Designing a minibinder against a pyridoxamine 5'-phosphate oxidase domain protein

The target was the pyridoxamine 5'-phosphate oxidase N-terminal domain-containing protein from Candidatus Gottesmanbacteria.

Target sequence: MKDEKRINLAKKIINNNIYLTLGTADNKIPWTAPLFYAVNNKYEFYFISKKDSLHIKHISNNPKVSFSIFDSHQKEGTGNGVQGSGISIRISDHEIEEALKWYKSDFIEMKKESFTGSAPLRFYKIIPDHFYILDPDEETDVRIEVVL

Starting minibinder sequence: HESESERRRSDEREAARNALMFEILQIIAAQRMKGMSKEERQKFYDRTKEKLEKYAGENPAQKKAVERFLRRLENAVRALNAADSSSSSSSSS

Predicted complex (target, then binder):
């Protein structure tokens, strides 16, 4: 079915990449930040940032965000990606253990204490409300929404 | 020539992608090492070096990024060890 193929393409793009570009805004001033992300089984994204980063200041005042995920090494003319919108918030300290099931490093073990108290880093999540892809089987270059 | 230039640009883009991951890992490592002894810091550095050098493999851009990360990590180990020695010999308020 077309819907199942579109969903699988979106999932493939999300699961085969490691960075997303987050779009934020505050007082009509836009910003973008590239973020290393992990995705959970509900297709929410976790990321870590310094608590004093500009995109963190933005989402503290305006949680509405956009995002894009694509492989920048795609051959010309074969590119596709996922775009979306949603909200981004800091997760509570007791949610960190759940986030760490998804957000892992092969190089350095991550612990809850690295993201609380006086630490400079915090955990955040993106809760999407819309995802879009370009369907490669369609002749028009219109982004088509998928429900994940 | 054009192919070689494309490979070099691809390697440089891969290294740029890893720079964000390494920035996060640097901060985490420094925080973790504050609570470690000198001996624990050395073991932590050695394990991290082994994993990162294996990860970099033969990719020149990745090797360069890993070398930069490890140099910074080693400097952090030395700074923390020095701070511990100074703290034991001076009164702080």
């Amino acid at each position: 079915m077309k819907d199942e193929k579109r969903i699988n393409l979106a999932k493939k793009i999300i699961n085969n990449n490691i960075y997303l570009t987050l779009g934020t805004a505050d007082n009509k001033i836009p910003w973008t930040a590239p973020l290393f992300y992990a995705v959970n089984n509900k297709y929410e994204f976790y990321f870590i940032s310094k608590k004093d980063s500009l995109h963190i200041k933005h989402i503290s005042n305006n949680p509405k965000v956009s995002f894009s995920i694509f492989d920048s090494h795609q051959k010309e003319g074969t590119g596709n990606g996922v775009q979306g919108s949603g909200i981004s918030i800091r997760i509570s300290d007791h949610e960190i253990e759940e986030a760490l099931k998804w957000y892992k490093s092969d190089f350095i073990e991550m612990k809850k204490e690295s993201f609380t108290g006086s630490a400079p880093l915090r955990f955040y999540k993106i809760i999407p409300d819309h995802f879009y892809i370009l369907d490669p089987d369609e002749e028009t270059d219109v982004r088509i929404e998928v429900v994940l | 020539h054009e192919s070689e230039s494309e490979r070099r640009r691809s390697d440089e883009r891969e290294a740029a992608r890893n720079a964000l991951m390494f920035e996060i890992l640097q901060i985490i490592a420094a925080q973790r090492m504050k609570g470690m002894s000198k001996e624990e810091r050395q073991k932590f550095y050695d394990r991290t070096k082994e994993k990162l050098e294996k990860y970099a493999g033969e990719n020149p851009a990745q090797k360069k990024a890993v070398e930069r990360f490890l140099r910074r990590l080693e400097n952090a180990v030395r700074a923390l060890n020095a701070a511990d020695s100074s703290s034991s010999s001076s009164s702080s308020s």

All structures and binding changes described here were computational predictions, not experimental observations.

1. Q31Y+L52M was made in the starting design, which served as the first reference, meaning the best design so far. Binder Q31, in helix 1, had grazed target A119 and P120, while L52, in helix 2, had packed against target F107. Basically, the pair pushed predicted binding upward, and this variant became the reference. Y31 lay against target S114, S118, A119 and P120, hydrogen bonding to S118 and the A119 backbone, and M52 stayed on F107. The tyrosine's broad ring and hydroxyl plausibly suited this partly polar patch, although neither mutation was tested alone.

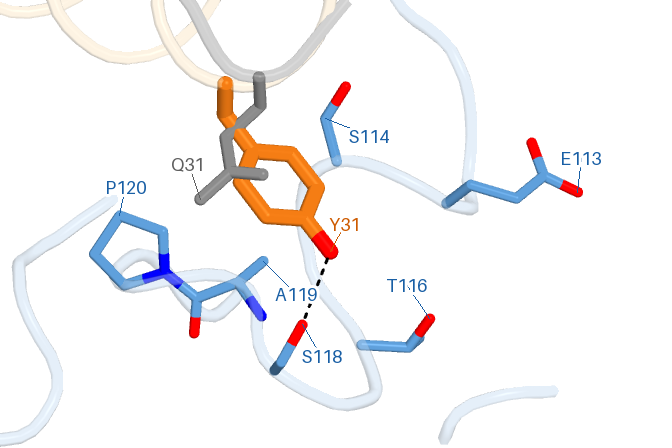
Q31Y near target S114, S118, A119 and P120, with the old side chain gray, the new one orange and target residues blue. Dashes in these pictures mark polar contacts in a single prediction; the text counts only contacts that most of the models share.

2. In I28P+Y31T+T48V, binder I28 had contacted target M110, F115 and L121, Y31 had covered the target's S118 patch, and T48 had met target I108. Judged against the reference, the variant's predicted hold was far looser. No reliable bound arrangement emerged. Proline, lacking a backbone NH, may have disrupted helix 1, and threonine was probably too short to replace the tyrosine.

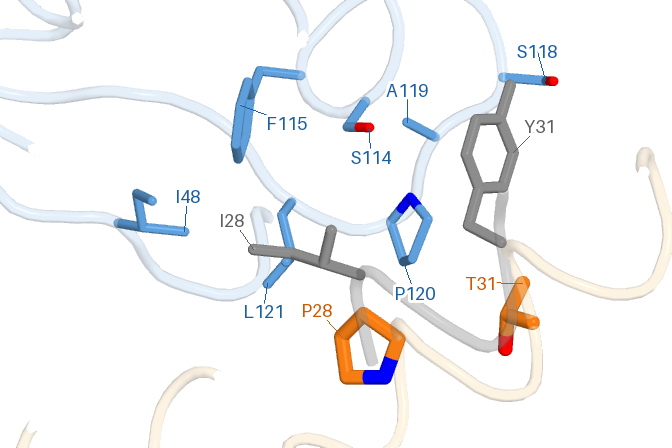
Y31T and I28P laid onto the earlier design's pose, near target F115, S118, P120 and L121.

3. R13L+K51G replaced binder R13, which had rested on target H73, and K51, which had rested on target F107. The variant was predicted to bind the target worse. L13 still reached H73 and binder R17 gained a salt bridge to target D71, but G51 hardly met F107. Glycine may have cost both packing and helix stability.

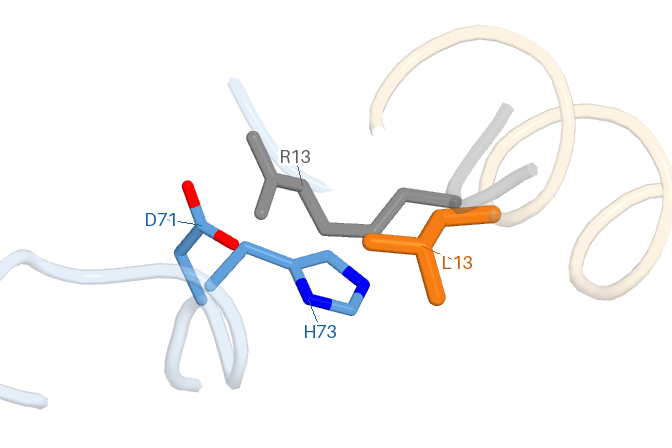
R13L beside target D71 and H73.

4. L25I altered a helix 1 leucine that had contacted target F107 and I108. Compared with the reference, its computed binding was judged equivalent, and L25 stayed. I25 kept both partners, while binder I28 added contact with target I108 and binder R32 a hydrogen bond to target S114. This hydrophobic loop apparently accepted either isomer.

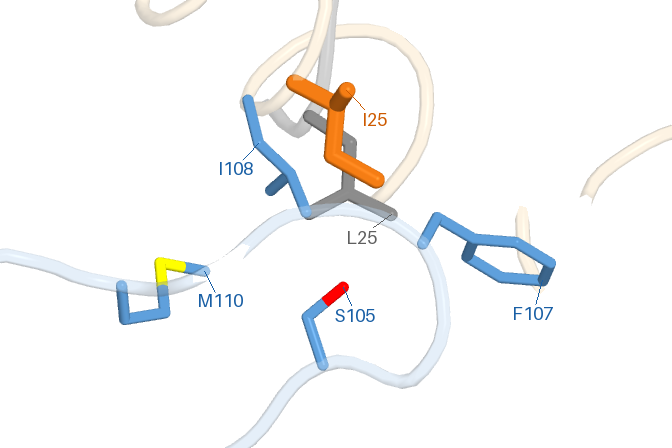
L25I with target S105, F107, I108 and M110.

5. R32W replaced a helix 1 arginine that had hydrogen bonded to the target's E109 backbone while lying against the similarly charged K111. As a result of R32W, predicted affinity decreased sharply. W32 touched target I108 and K111, but the hydrogen bond was gone. Aromatic bulk seemed a poor substitute for a well-placed donor.

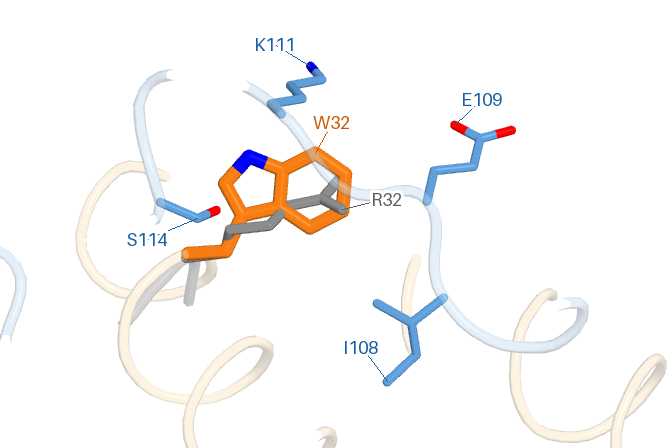
R32W with target I108, E109, K111 and S114.

6. R17S shortened a helix 1 residue that had touched target I18 and made a backbone hydrogen bond to target Y19. Carrying R17S, the design was predicted to bind much like the reference, which was retained. S17 preserved that bond and leaned on Y19, and binder I24 gained contact with target L121. A bond made through the backbone presumably had little need of arginine.

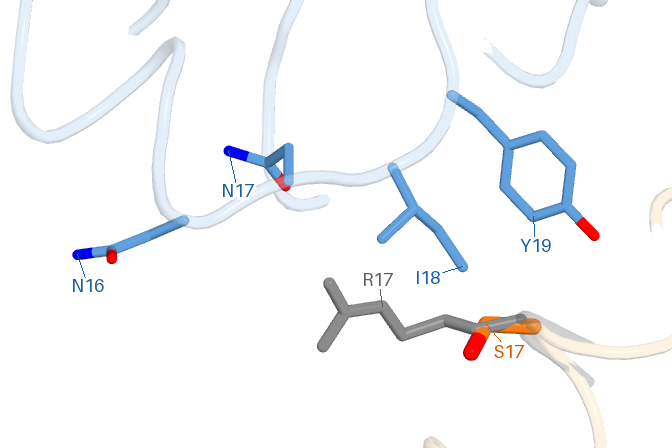
R17S near target N16, N17, I18 and Y19.

7. F22V+L25P changed two helix 1 residues that had lain against target F107, with L25 also reaching target I108. Basically, the pair pushed modelled binding steeply downward. Both new residues touched F107, but P25 lost I108. Despite gains elsewhere in helix 1, binder F44 also lost I108, and binder K51 and Y55 lost F107. Proline probably distorted helix 1 and changed how helix 2 met the target loop.

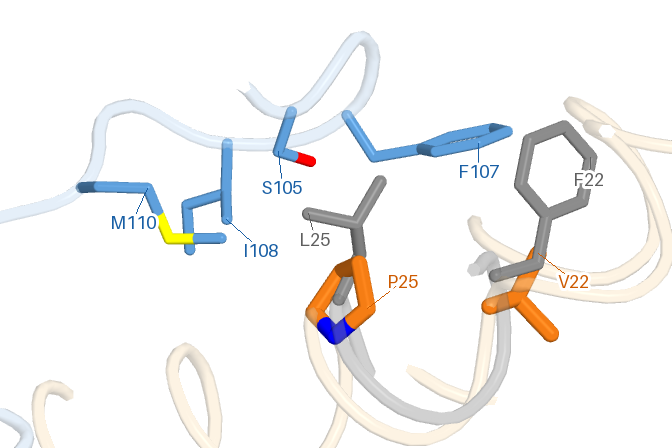
L25P and F22V with target S105, F107, I108 and M110.

8. In I27L+Y31R+K51R, binder I27 had contacted target K50 and L121, Y31 the target's S118 patch, and K51 target F107. Against the reference, the variant's computed grip was much looser. L27 kept its partners and R51 added a hydrogen bond to the F107 backbone. R31 still bonded to S118 but lost target P120 and the A119 backbone bond, while binder I28 lost L121 and binder R17 lost target I18. Removal of the tyrosine ring was a plausible cause, though not an isolated one.

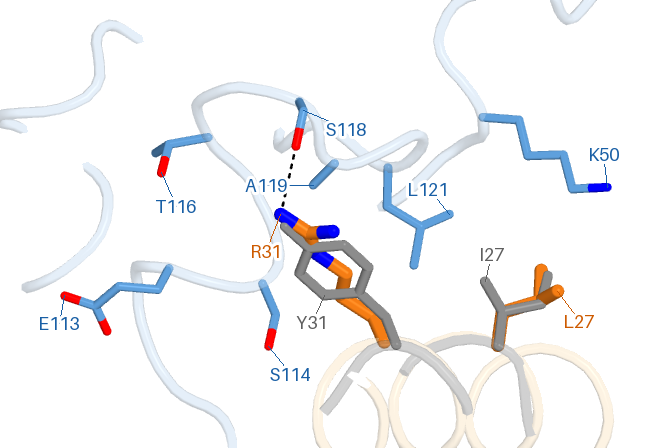
Y31R and I27L near target K50, S114, S118, A119 and L121.

9. In N18V+R32Q+T48I, binder N18 had brushed target Y19, R32 had bonded to the target's E109 backbone beside K111, and T48 had touched target I108. The variant was predicted to bind the target better and became the reference. Q32 kept the E109 bond and added one to target S114, I48 sat against I108, and V18 remained marginal. Neutral glutamine may have relieved repulsion from K111, and isoleucine may have better matched its nonpolar partner, but the contributions could not be separated.

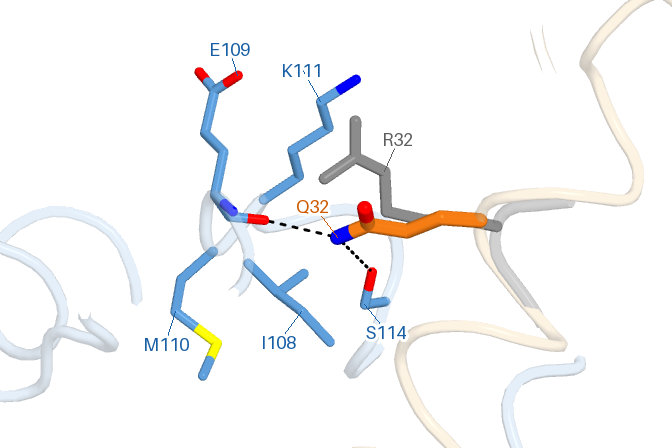
R32Q with target E109, K111 and S114.

10. In I24F+A29T+K51H, binder I24 had contacted target I48 and L121, A29 had skimmed target I108, and K51 had lain on target F107. Weighed against the reference, its predicted binding was judged far worse. F24 kept both partners and T29 engaged I108, but H51 only grazed target D106 and F107. Binder L20 lost target P34, although other contacts formed. Crowding by phenylalanine or poorer cover of F107 could have been responsible.

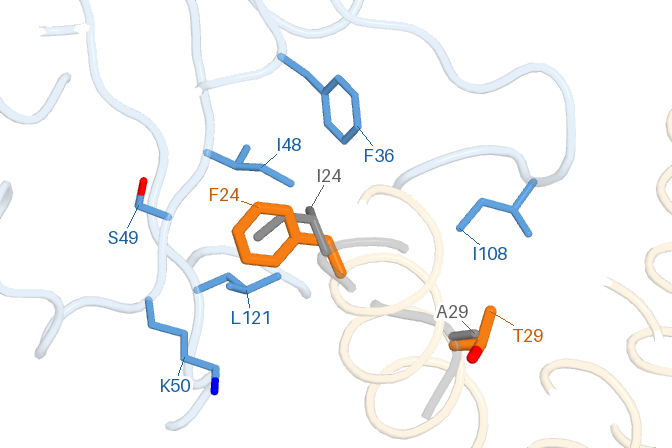
I24F and A29T near target F36, I48, I108 and L121.

11. M21H replaced a helix 1 methionine that had packed against target Y19 and F36, with a backbone hydrogen bond to Y19. After M21H, predicted affinity held about level, and the reference kept M21. H21 preserved those interactions and also reached target Y103. A histidine ring apparently fitted among these aromatic residues about as well as flexible methionine.

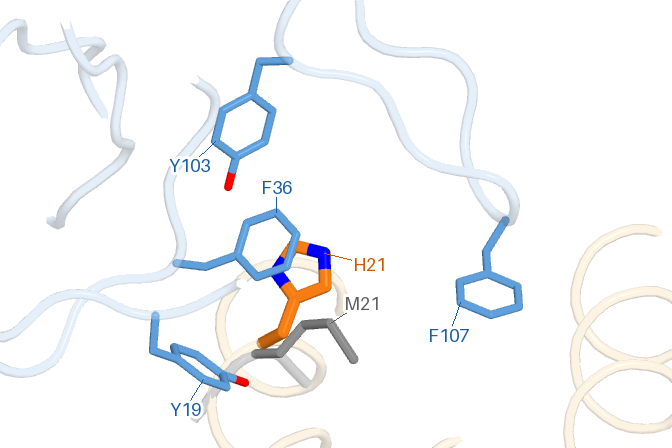
M21H among target Y19, F36, Y103 and F107.

12. L20A+S88G changed binder L20, which had rested on target P34, and S88 in helix 3, which had no lasting target contact. Carrying both, the design was expected to be a far weaker binder than the reference. It could not be placed on the target with confidence. Losing the leucine's hydrophobic surface seemed the likelier cause, although glycine might also have destabilized helix 3.

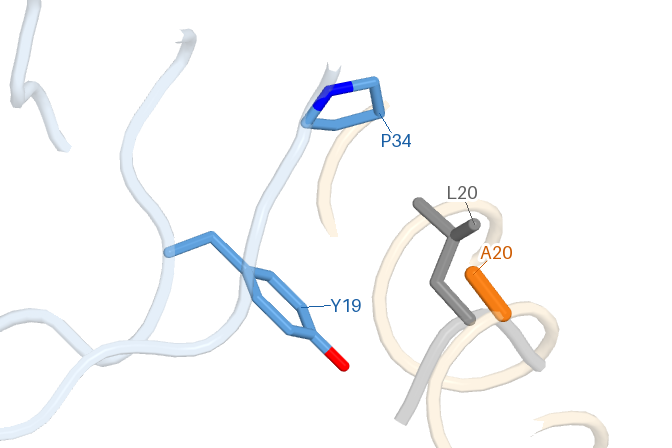
L20A laid onto the earlier design's pose, beside target Y19 and P34.

13. In R17Y+M21A+L25V, binder R17 had contacted target Y19, M21 target Y19 and F36, and L25 target F107 and I108. Basically, the combination pushed computed binding downward. Y17 and V25 retained their partners, whereas A21 scarcely reached either aromatic ring and lost the backbone hydrogen bond. Given that histidine had been tolerated, position 21 probably needed some bulk, though the other mutations may have contributed.

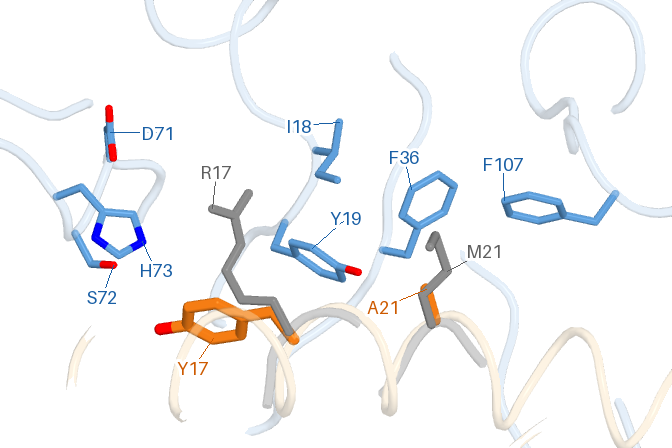
R17Y and M21A near target I18, Y19, F36 and H73.

14. F22Q+I28T changed binder F22, by then only brushing target F107, and I28, which had nestled against target M110, F115 and L121. Judged against the reference, the variant's modelled hold was far looser. Q22 made no steady contact, and T28 traded all three partners for target I108. A small polar residue probably suited this hydrophobic cluster poorly, and a new salt bridge from binder E23 to target K50 did not compensate.

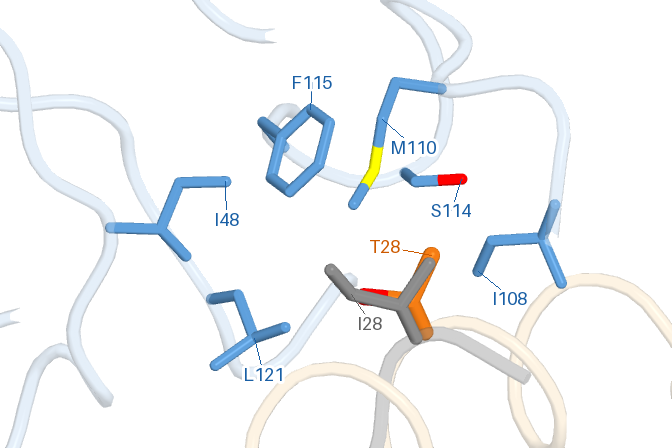
I28T with target I108, M110, F115 and L121.

15. S10D changed a serine early in helix 1 that had lightly touched target H73. The variant was predicted to bind the target about as well as the reference and was not carried forward. D10 had no persistent partner, suggesting that this position lay too far out to matter much.

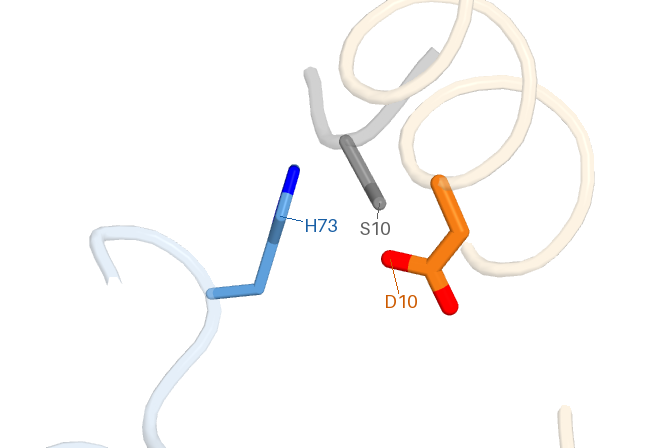
S10D near target H73.

16. Q32K replaced the binder glutamine that had hydrogen bonded to target S114 and the E109 backbone. Set against the reference, its computed binding was judged worse. K32 kept only the E109 bond, although contacts appeared elsewhere, including a salt bridge from binder E6 to target K75. The missing bond and the return of positive charge near target K111 were plausible reasons.

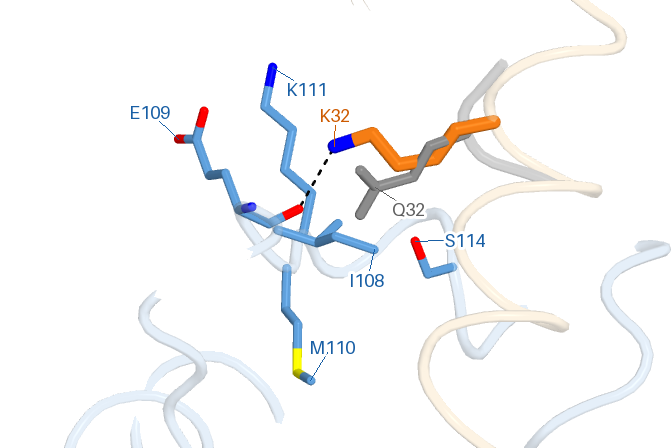
Q32K with target E109, K111 and S114.

17. K64P changed a helix 3 lysine that had made no steady contact with the target. As a result of K64P, predicted affinity increased, and the variant became the reference. P64 had no steady partner either. Binder L20 gained target L35, while binder R17, I24 and I27 lost packing against target Y19, L121 and K50, respectively. These contacts did not explain the gain, though an indirect effect on the binder's shape or rigidity was possible.

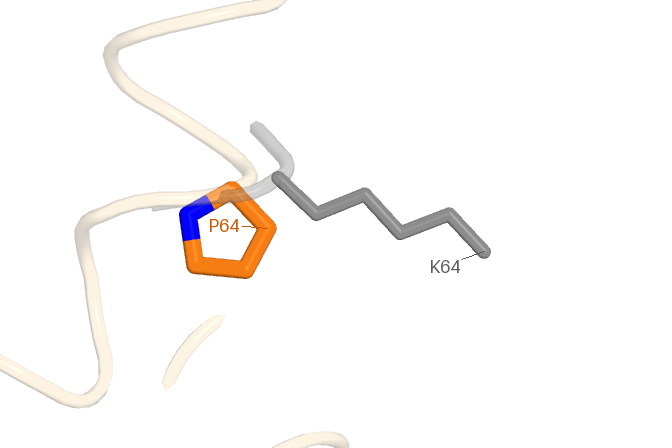
K64P, with no target residue close enough to be drawn.

18. Q32L put leucine in place of the binder glutamine bonded to target S114 and the E109 backbone. Carrying Q32L, the design was predicted to be a much weaker binder than the reference. No dependable complex was obtained. Leucine's side chain could not form either hydrogen bond, which likely accounted for the loss.

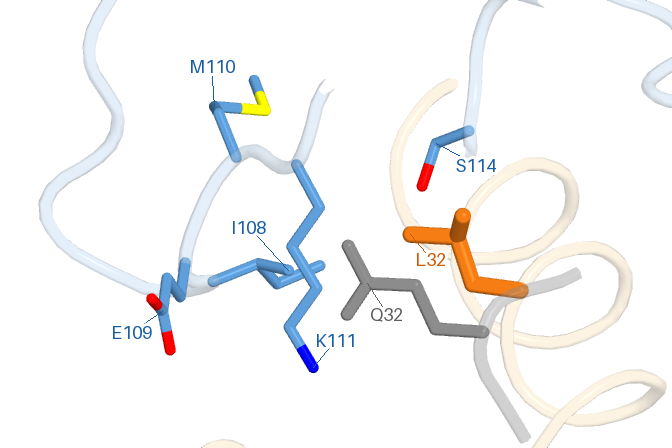
Q32L laid onto the earlier design's pose, near target E109, K111 and S114.

The best design overall was variant 17, carrying N18V+Q31Y+R32Q+T48I+L52M+K64P. It was predicted to bind far better than the starting design, with a confidently modelled interface.

Final sequence: HESESERRRSDEREAARVALMFEILQIIAAYQMKGMSKEERQKFYDRIKEKMEKYAGENPAQKPAVERFLRRLENAVRALNAADSSSSSSSSS

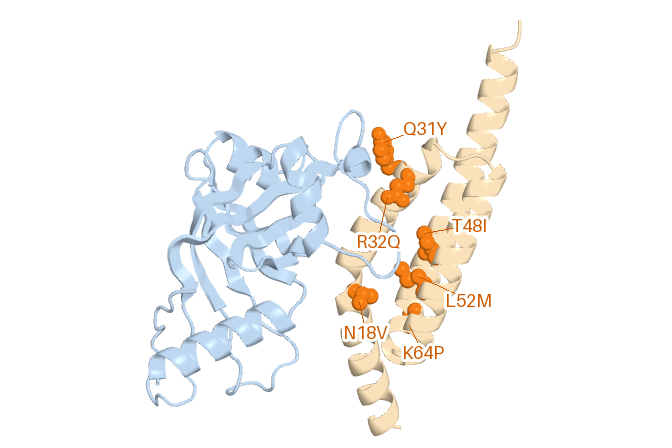
The whole final complex, with the target pale blue, the binder pale orange and side chains that differ from the start as orange spheres.

The predictions favored a binder with a continuous hydrophobic face on helix 1. Binder L20 met target Y19, P34 and L35, binder M21 met target F36, and binder I27 and I28 together covered target M110, F115 and L121. The target's F107 and I108 were enclosed by binder L25 and by I48, K51, M52 and Y55 of helix 2. Medium to large side chains with ample nonpolar surface appeared to suit these sites, with histidine tolerated at binder position 21 and isoleucine at 25.

Further along helix 1, the predictions favored hydrogen bonding: tyrosine at 31 against the target's S118 loop, and neutral glutamine at 32 bridging target S114 and the E109 backbone. Proline at binder position 64 helped from outside the interface, while positions 10 and 17 tolerated the single changes tried. The clearest things to avoid were leucine, tryptophan and lysine at binder position 32. On the less direct evidence of combined mutations, the predictions also disfavored proline at 25 or 28, a small polar residue at 28, extra bulk at 24, loss of the ring at 31, and trimming the side chains at 20, 21 or 51.